# Antibody replacements against a TusA family sulfurtransferase

Target, a sulfurtransferase TusA family protein: MLTFVIVFKSISLYFKEPFKYKVKGGKLAFMLHKYDATNEKCPLPLVKMRVILKKMQTNDKCLISIADKGSKNDIPKYLTQAGYPFSSTVSASGIVELLIENR

Starting Fv, with heavy (HC) and light (LC) chains each numbered sequentially: VH: EVHLVESGGALVKPGGSLKLSCAASGFSSHIAGMSWVRQTPDKRLEWVATIDSNNGGTYYPDSVKGQFTISRDNAKNTLYLQMSSLKSEDTAMYYCSILLFNNEEYWGQGTSVTVSS VL: DVLMTQTPLSLPVSLGDQASISCKSSQSLLDSDGDNLLEWYLQKPGQSPKLLVYKASNRASGVPDRFSGSGSGTDFTLKISRVEAEDLGTYYCFQDVSDNAAFGGGTKLEIK

Predicted starting complex, target first:
């Protein structure tokens, strides 16, 4: 319990504030939660991502970038099992970007 | 690395129709939206259409609503603008643009549309 | 709907000068979250427009810090602290608060 409390407080300090996206002429906007996990290893990207997902409002999205092989395997499995819609892109360097919608 | 190429611009007579295309490639982040913006000969910029990647919604200013239709082929990352009932006022350079979720915005080089007798 | 007025229409400068460009709207550009839905673009000669500033004051990626946007509501300013040759071209503001989102008429930044 104490370890989770410490980790959650540290995770809060690392996250950028979400920001509103709006397309030209569009009426609806959403908040985007960005998380660059490319310098982190399993299980930290999954743990931090779950904290972000709990903070999201109805129309919010999460954009996560991951490089760790373990995280590339585990995060899509978690999202599928938990029922979060998502899509992915892969860079030439092998970095995976996931765009995650709230469920 | 992001590359947008517009095509389909032509000389057309008033009342005619034209379909523009924009092929997008080289992006390594998710697209938030895609738009068409035109520049008239007097150098004014006018936004004319957007498609939202989040919900597929389409948006137009009143000036072209019902005249222009934006659409997208997701499999080919190609954006289209179907134009009908063209008027001399529609003479412009037509740019496509994309907005990525990292707040980067990219524009093509444009395709020229001339509406003249 | 929302009228956008840019001043001046033409701004002659010497390299190294400070430049200031105004954009005024007939209605507030604030959204319900308190963000100003105002963007600044630069179109260099022979090129397509490029985004410089979004939400009135946030520089787009790769934009030098000599560019700064300011203002709120109906009155907005783009400032260039030290004009360089690569800054020459036409600057446009863009409002995205109304259904008829629109660009301003433009300000041409040119050498004296």
């Amino acid at each position: 319990m104490l370890t989770f409390v410490i980790v959650f407080k540290s995770i809060s300090l690392y996250f950028k504030e979400p920001f509103k996206y709006k397309v030209k002429g569009g009426k609806l906007a959403f908040m985007l939660h960005k998380y660059d996990a490319t310098n982190e290893k399993c299980p930290l990207p999954l743990v931090k991502m779950r904290v972000i997902l709990k903070k999201m409002q109805t129309n919010d999205k999460c954009l996560i970038s991951i490089a760790d092989k373990g995280s590339k395997n585990d995060i899509p499995k978690y999202l599928t099992q938990a029922g979060y819609p998502f899509s992915s892109t892969v860079s030439a360097s092998g970095i995976v970007e996931l765009l995650i919608e709230n469920r | 690395e992001v590359h947008l190429v517009e095509s389909g611009g032509a000389l057309v007579k008033p009342g005619g129709s034209l379909k523009l295309s924009c092929a997008a490639s080289g992006f390594s982040s998710h697209i938030a939206g895609m738009s068409w913006v035109r520049q008239t000969p007097d150098k004014r910029l006018e936004w004319v259409a957007t498609i939202d990647s989040n919900n597929g919604g389409t948006y137009y200013p009143d000036s072209v609503k019902g005249q222009f239709t934006i659409s997208r082929d997701n499999a080919k990352n190609t954006l289209y603008l179907q134009m009908s009932s063209l008027k001399s006022e529609d003479t412009a350079m037509y740019y496509c643009s994309i907005l990525l979720f990292n707040n980067e915005e990219y524009w093509g080089q444009g395709t020229s549309v001339t509406v003249s007798s | 709907d929302v009228l956008m007025t840019q001043t001046p229409l033409s701004l002659p400068v010497s390299l190294g000068d400070q430049a200031s460009i105004s954009c005024k709207s007939s209605q507030s550009l604030l959204d319900s979250d308190g963000d100003n839905l105002l963007e600044w673009y630069l179109q260099k000669p022979g090129q397509s427009p490029k985004l410089l500033v979004y939400k009135a004051s946030n520089r787009a990626s790769g934009v030098p810090d000599r560019f700064s946007g300011s203002g709120s509501g109906t009155d907005f300013t783009l400032k260039i602290s030290r004009v360089e040759a690569e800054d020459l071209g036409t600057y446009y503001c863009f409002q995205d608060v109304s259904d008829n989102a629109a660009f301003g008429g433009g300000t041409k930044l040119e050498i004296k």

All structures and binding effects here are predictions from modelled interfaces, not measurements.

## HC His30Arg and HC Phe101Val

The predicted effect of HC His30Arg with HC Phe101Val is negative. In CDR-H1, His30 hydrogen-bonds to target Ser87 and Glu97, while Phe101 in CDR-H3 rests against target Tyr21, Phe30, Leu32, Lys61 and Leu99. The pose shifts, leaving both new residues touching only target Met31. The starting design remains the parent, the design on which the next candidate is built.

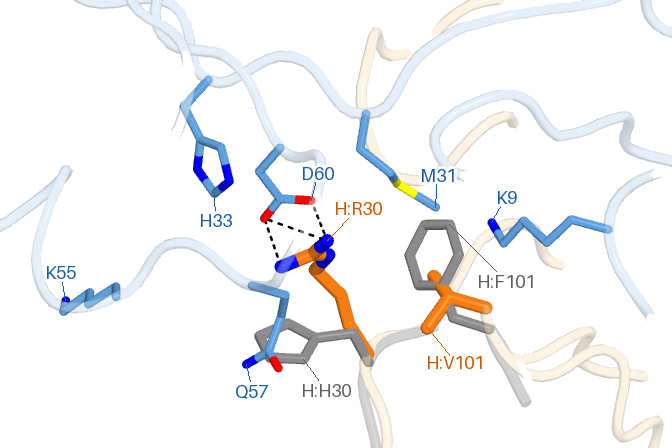
HC His30Arg and Phe101Val near target Met31 and His33, with the old binder overlaid on the new pose (old side chains gray, new orange, target blue). The close-ups each come from a single predicted structure, whose polar contacts are dashed; the description keeps to bonds found in a majority of the models.

## HC His30Asp and LC Asp96Glu

Computed binding goes down sharply with HC His30Asp and LC Asp96Glu. No reliable pose emerges, so explanations are tentative. An aspartate at HC 30 may repel target Glu97, and a longer acid in CDR-L3 may misalign the salt bridge from LC 96 to target Lys22.

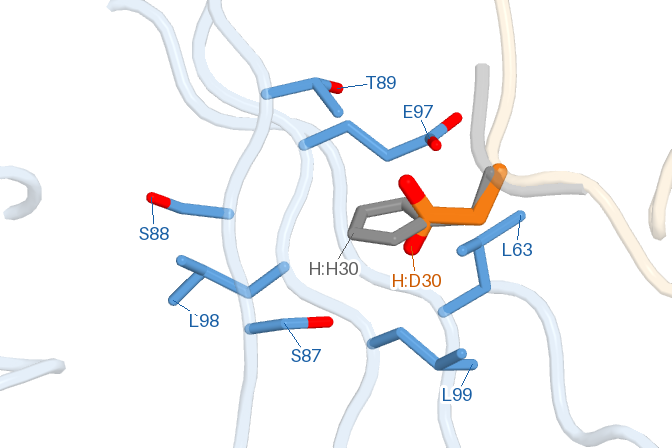
HC His30Asp, overlaid on the parent's pose, near target Ser87, Thr89 and Glu97.

## HC His30Ile and HC Phe101Tyr

HC His30Ile with HC Phe101Tyr leaves predicted affinity about level, and the parent stays. Isoleucine loses histidine's side-chain hydrogen bonds but keeps some packing and the backbone bond to target Glu97. Tyrosine preserves aromatic contact with target Tyr21 and Phe30, and its backbone bonds to target Lys34. Gains may offset losses.

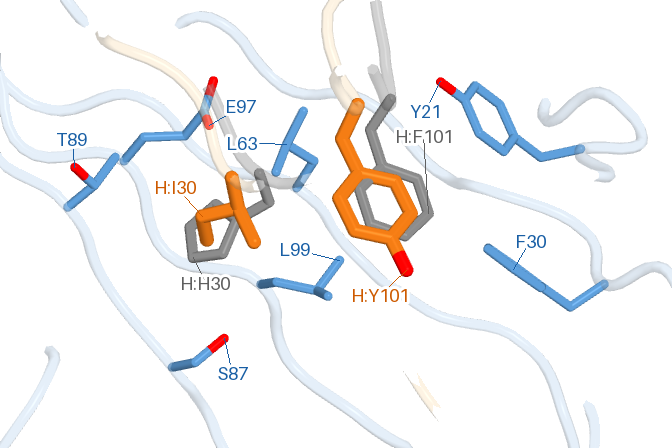
HC His30Ile and Phe101Tyr among target Tyr21, Phe30, Glu97 and Leu99.

## LC Asp96Ala and LC Ala101Gly

Together, LC Asp96Ala and LC Ala101Gly are expected to reduce affinity. Asp96 pairs with target Lys22 and hydrogen-bonds to the backbone of target Gly25, whereas Ala101 only grazes that glycine. Neither new residue holds a lasting contact. Removing an acid from beside this lysine-rich loop is the likelier cause.

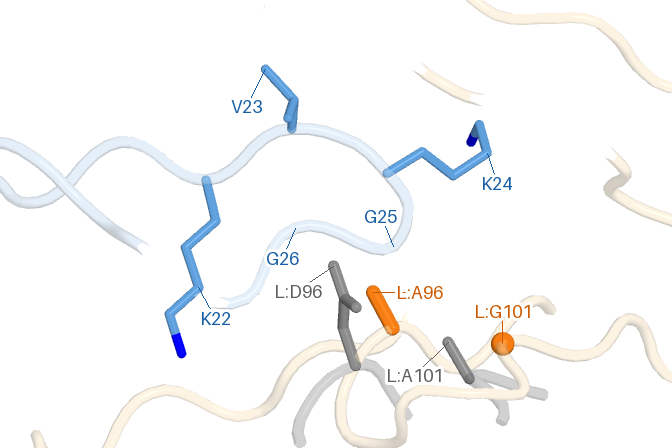
LC Asp96Ala and Ala101Gly beside target Lys22 through Gly26.

## HC His30Arg and HC Leu99Glu

The candidate with HC His30Arg and HC Leu99Glu is inferior by the score. Arginine still bonds to target Ser87, but HC positions 29 and 30 both lose their hydrogen bonds to target Glu97. In CDR-H3, glutamate trades leucine's packing against target Tyr21 for a salt bridge and hydrogen bond with target Lys24. The CDR-H1 losses may outweigh that pairing.

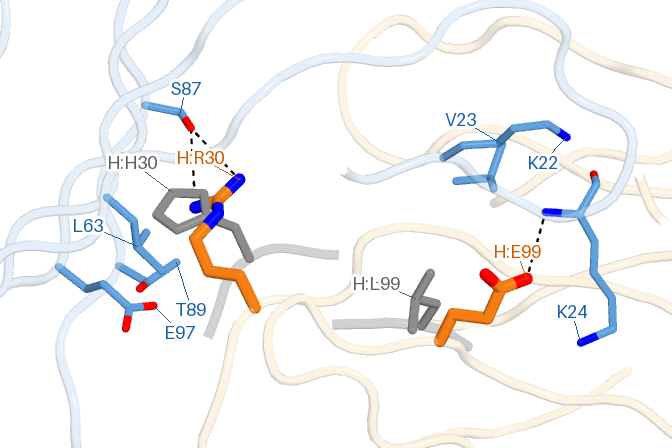
HC His30Arg and Leu99Glu with target Lys24, Ser87 and Glu97.

## HC Ser29Tyr and LC Asp96Tyr

HC Ser29Tyr with LC Asp96Tyr has a strongly negative predicted effect. In the parent, the serine bonds to target Glu97 and the aspartate pairs with target Lys22. Two bulky rings and a lost charge could disrupt both sites, but the pose is too uncertain to tell.

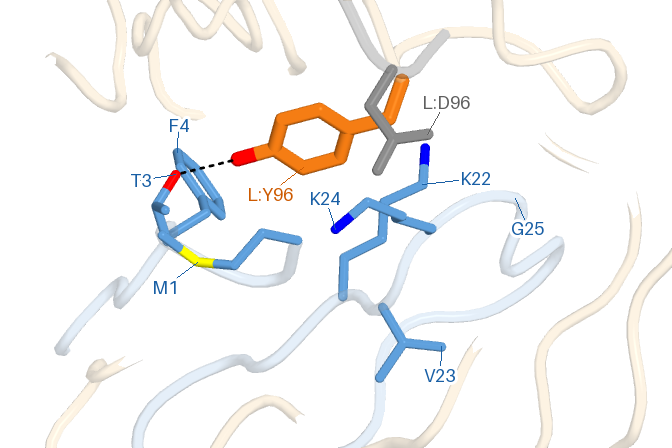
LC Asp96Tyr with target Met1, Phe4, Lys22 and Lys24.

## HC Asn103Ser and LC Asp31Glu

With HC Asn103Ser and LC Asp31Glu, computed binding is essentially unchanged, and neither is kept. Both versions of HC 103 merely brush the target around Phe19. In CDR-L1, glutamate retains the salt bridge to target Lys20, suggesting that either acid fits there.

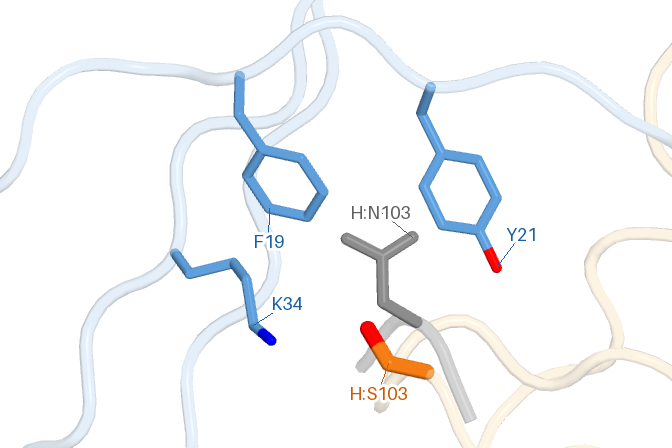
HC Asn103Ser near target Phe19, Tyr21 and Lys34.

## HC Glu105Arg and LC Glu39Gln

HC Glu105Arg plus LC Glu39Gln is expected to reduce affinity greatly. The parent's two glutamates, one from each chain, form salt bridges with target Lys24. Reversing one charge and neutralizing the other probably makes the site hostile to lysine, although the candidate cannot be placed with confidence.

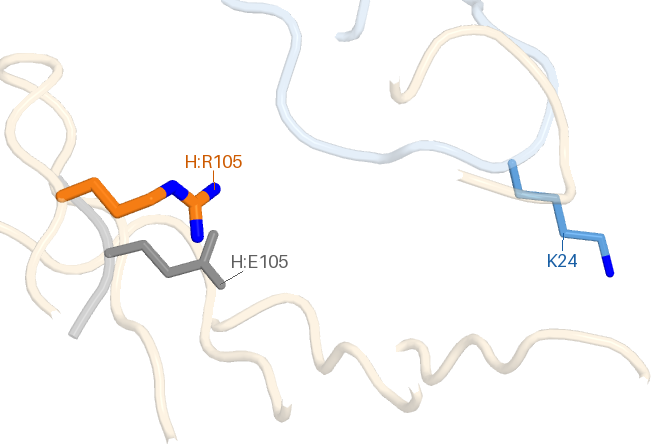
HC Glu105Arg and target Lys24.

## HC Leu100Ile and HC Phe101Tyr

HC Leu100Ile with HC Phe101Tyr roughly ties the parent by the score and is not adopted. HC 100 bonds to target Tyr21 through its backbone, which isoleucine also supplies. Tyrosine covers most of the surface that phenylalanine does, including target Phe30, Leu32 and Leu99, so this hydrophobic patch appears to accept either ring.

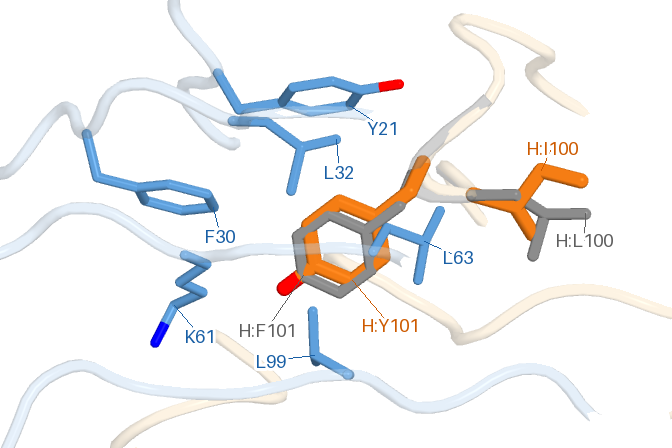
HC Leu100Ile and Phe101Tyr with target Tyr21, Phe30, Leu32 and Leu99.

## HC Ser29Lys and HC His30Met

Computed binding goes down with HC Ser29Lys and HC His30Met. Despite its opposite charge, lysine hardly reaches target Glu97, and serine's hydrogen bond is gone. Methionine lies along the target strands and keeps the backbone bond, but lacks histidine's polar ring. Packing alone seems a poor substitute for these hydrogen bonds.

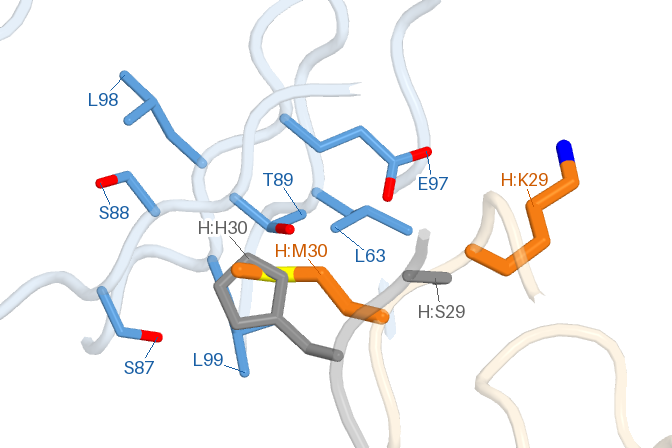
HC Ser29Lys and His30Met beside target Ser87, Thr89 and Glu97.

## HC Ala32Pro and LC Val97Gly

HC Ala32Pro with LC Val97Gly is expected to enhance affinity, and this candidate becomes the parent. Proline sits against target Tyr21 as alanine does, and LC 97 has no stable target contact in either form. HC Phe101 gains target Leu63, while contacts with target Lys61 and the bond from HC Ser29 to target Glu97 disappear. These contacts do not explain the gain; altered loop flexibility is one possibility.

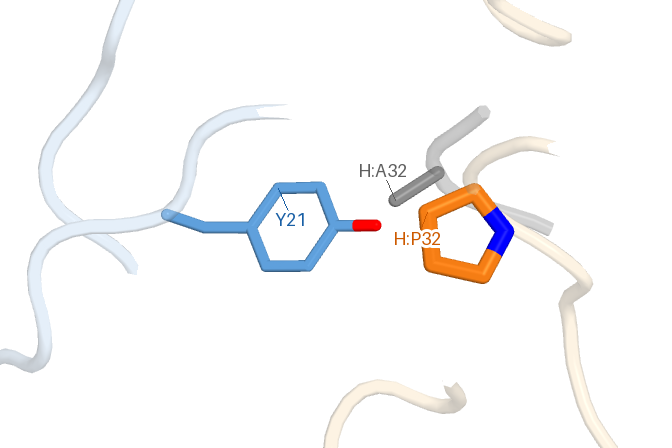
HC Ala32Pro next to target Tyr21.

## HC Ser29Gly and HC Leu99Glu

The predicted effect of HC Ser29Gly with HC Leu99Glu is positive, and both are carried forward. HC 29 only skims the target before and after. Leucine now has little contact with target Tyr21, whereas glutamate hydrogen-bonds to it and to the backbone of target Lys24, and lies against target Val23. These contacts plausibly supply the gain. The earlier loss involving Leu99Glu may then reflect its partner, His30Arg, though the parents differ too.

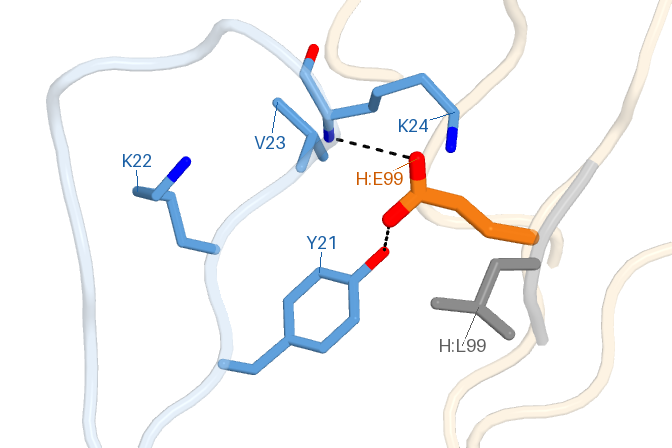
HC Leu99Glu with target Tyr21 through Lys24.

## HC Gly29His and LC Leu37Arg

Computed binding goes up with HC Gly29His and LC Leu37Arg, giving a new parent. Histidine restores a hydrogen bond to target Glu97 and packs against it. Where leucine only grazes target Lys22, arginine lies alongside it and bonds to its backbone, despite the nearby like charge. LC Ser32 also gains a bond to target Lys20, while HC Trp47 and Thr50 lose some packing. Either replacement could account for the benefit.

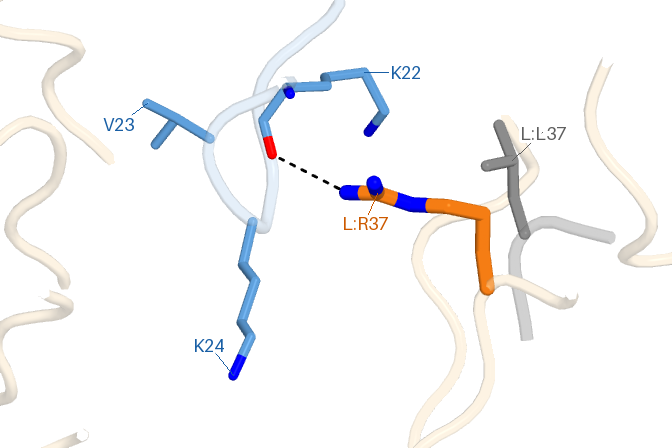
LC Leu37Arg beside target Lys22, Val23 and Lys24.

## HC His29Ser and HC His30Ile

HC His29Ser with HC His30Ile is inferior to the parent by the score. Serine makes only glancing contact with target Glu97, and isoleucine keeps much of the packing but loses the side-chain bonds to target Ser87 and Glu97. The backbone bond from HC Ser28 to target Thr89 also goes. Since His30Ile is tolerated alongside Phe101Tyr, the cost may come from position 29 or from the combined polar losses.

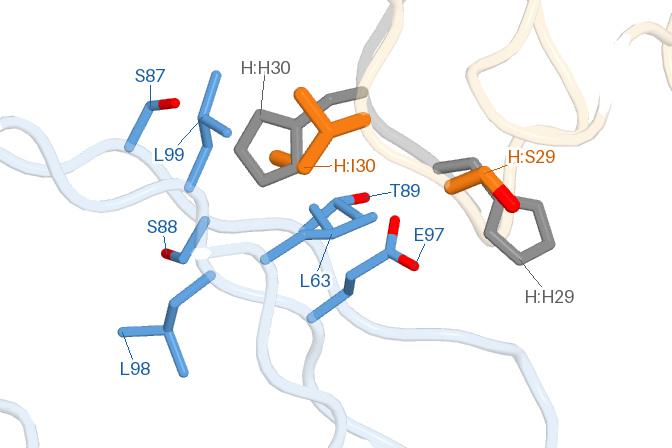
HC His29Ser and His30Ile near target Ser87, Thr89 and Glu97.

## HC His30Ser and LC Asp96Met

For HC His30Ser with LC Asp96Met, the predicted effect is strongly negative. The small serine scarcely reaches the strands that histidine covers. Methionine touches target Lys22 but loses the salt bridge and the bond to target Gly25. Weakening two separate anchors probably explains the size of the drop.

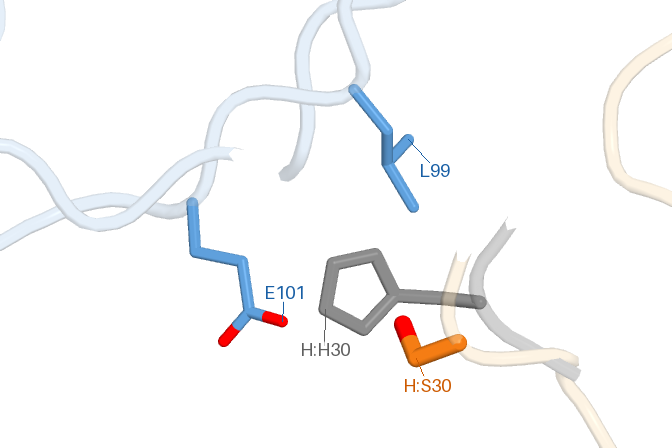
HC His30Ser near target Leu99 and Glu101, with the old binder overlaid on the new pose.

## HC Gly33Ser and HC Tyr59Thr

HC Gly33Ser and HC Tyr59Thr send computed binding steeply down, so the parent stands. In CDR-H2, tyrosine spans target Gly25, Gly26 and Lys27, while threonine reaches only the lysine. Serine presses on target Val23, and HC Glu99 loses its contact there. Lost ring coverage, crowding or both could be responsible.

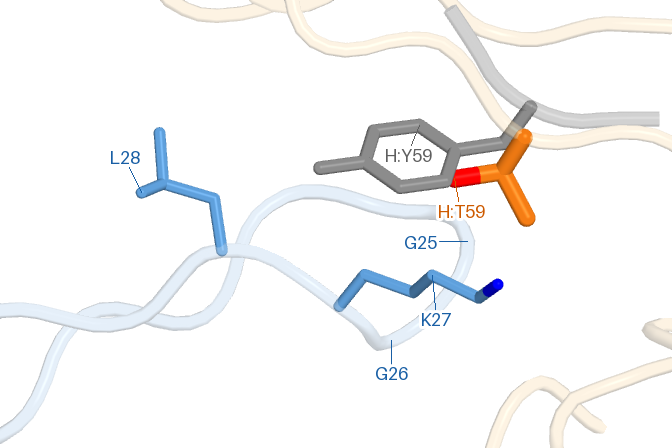
HC Tyr59Thr beside target Gly25 through Leu28.

## The resulting design

The best design carries HC Ser29His, Ala32Pro and Leu99Glu, with LC Leu37Arg and Val97Gly. It is far superior to the start by the score, and its interface is predicted with confidence.

Final sequence: VH: EVHLVESGGALVKPGGSLKLSCAASGFSHHIPGMSWVRQTPDKRLEWVATIDSNNGGTYYPDSVKGQFTISRDNAKNTLYLQMSSLKSEDTAMYYCSIELFNNEEYWGQGTSVTVSS VL: DVLMTQTPLSLPVSLGDQASISCKSSQSLLDSDGDNRLEWYLQKPGQSPKLLVYKASNRASGVPDRFSGSGSGTDFTLKISRVEAEDLGTYYCFQDGSDNAAFGGGTKLEIK

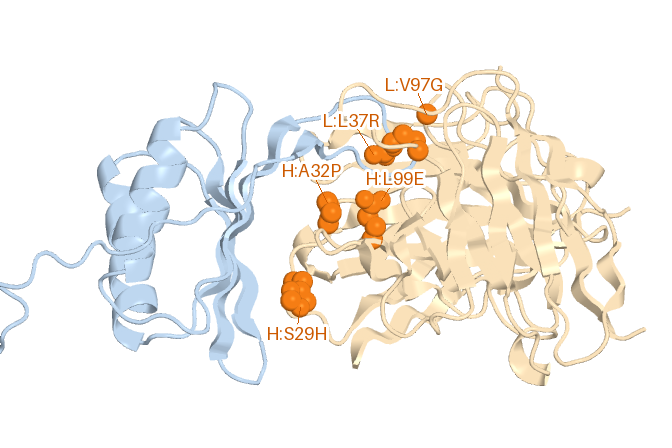
The whole final complex, with the target pale blue, the binder pale orange and side chains that differ from the start as orange spheres.

## What this target wants from a binder

Every candidate pairs two replacements, so preferences at single positions are inferences. Around the target's lysine-rich loop, the predictions favor acids: LC Asp96 for target Lys22, and HC Glu105 and LC Glu39 for target Lys24. They also favor side chains that bond to the loop's backbone, as HC Glu99 and LC Arg37 do, and a broad ring at HC 59 over its glycines.

Along the target's strands, the predictions favor histidines at HC 29 and 30, which combine packing with hydrogen bonds around target Ser87 and Glu97. The hydrophobic patch around target Tyr21 and Phe30 suits phenylalanine or tyrosine at HC 101. HC Pro32 and LC Gly97 are favored as a pair, for unclear reasons.

The changes predicted to be worth avoiding are replacing LC Asp96, stripping the acids around target Lys24, putting a charged or small residue at HC 30, and shrinking the rings at HC 59 or 101.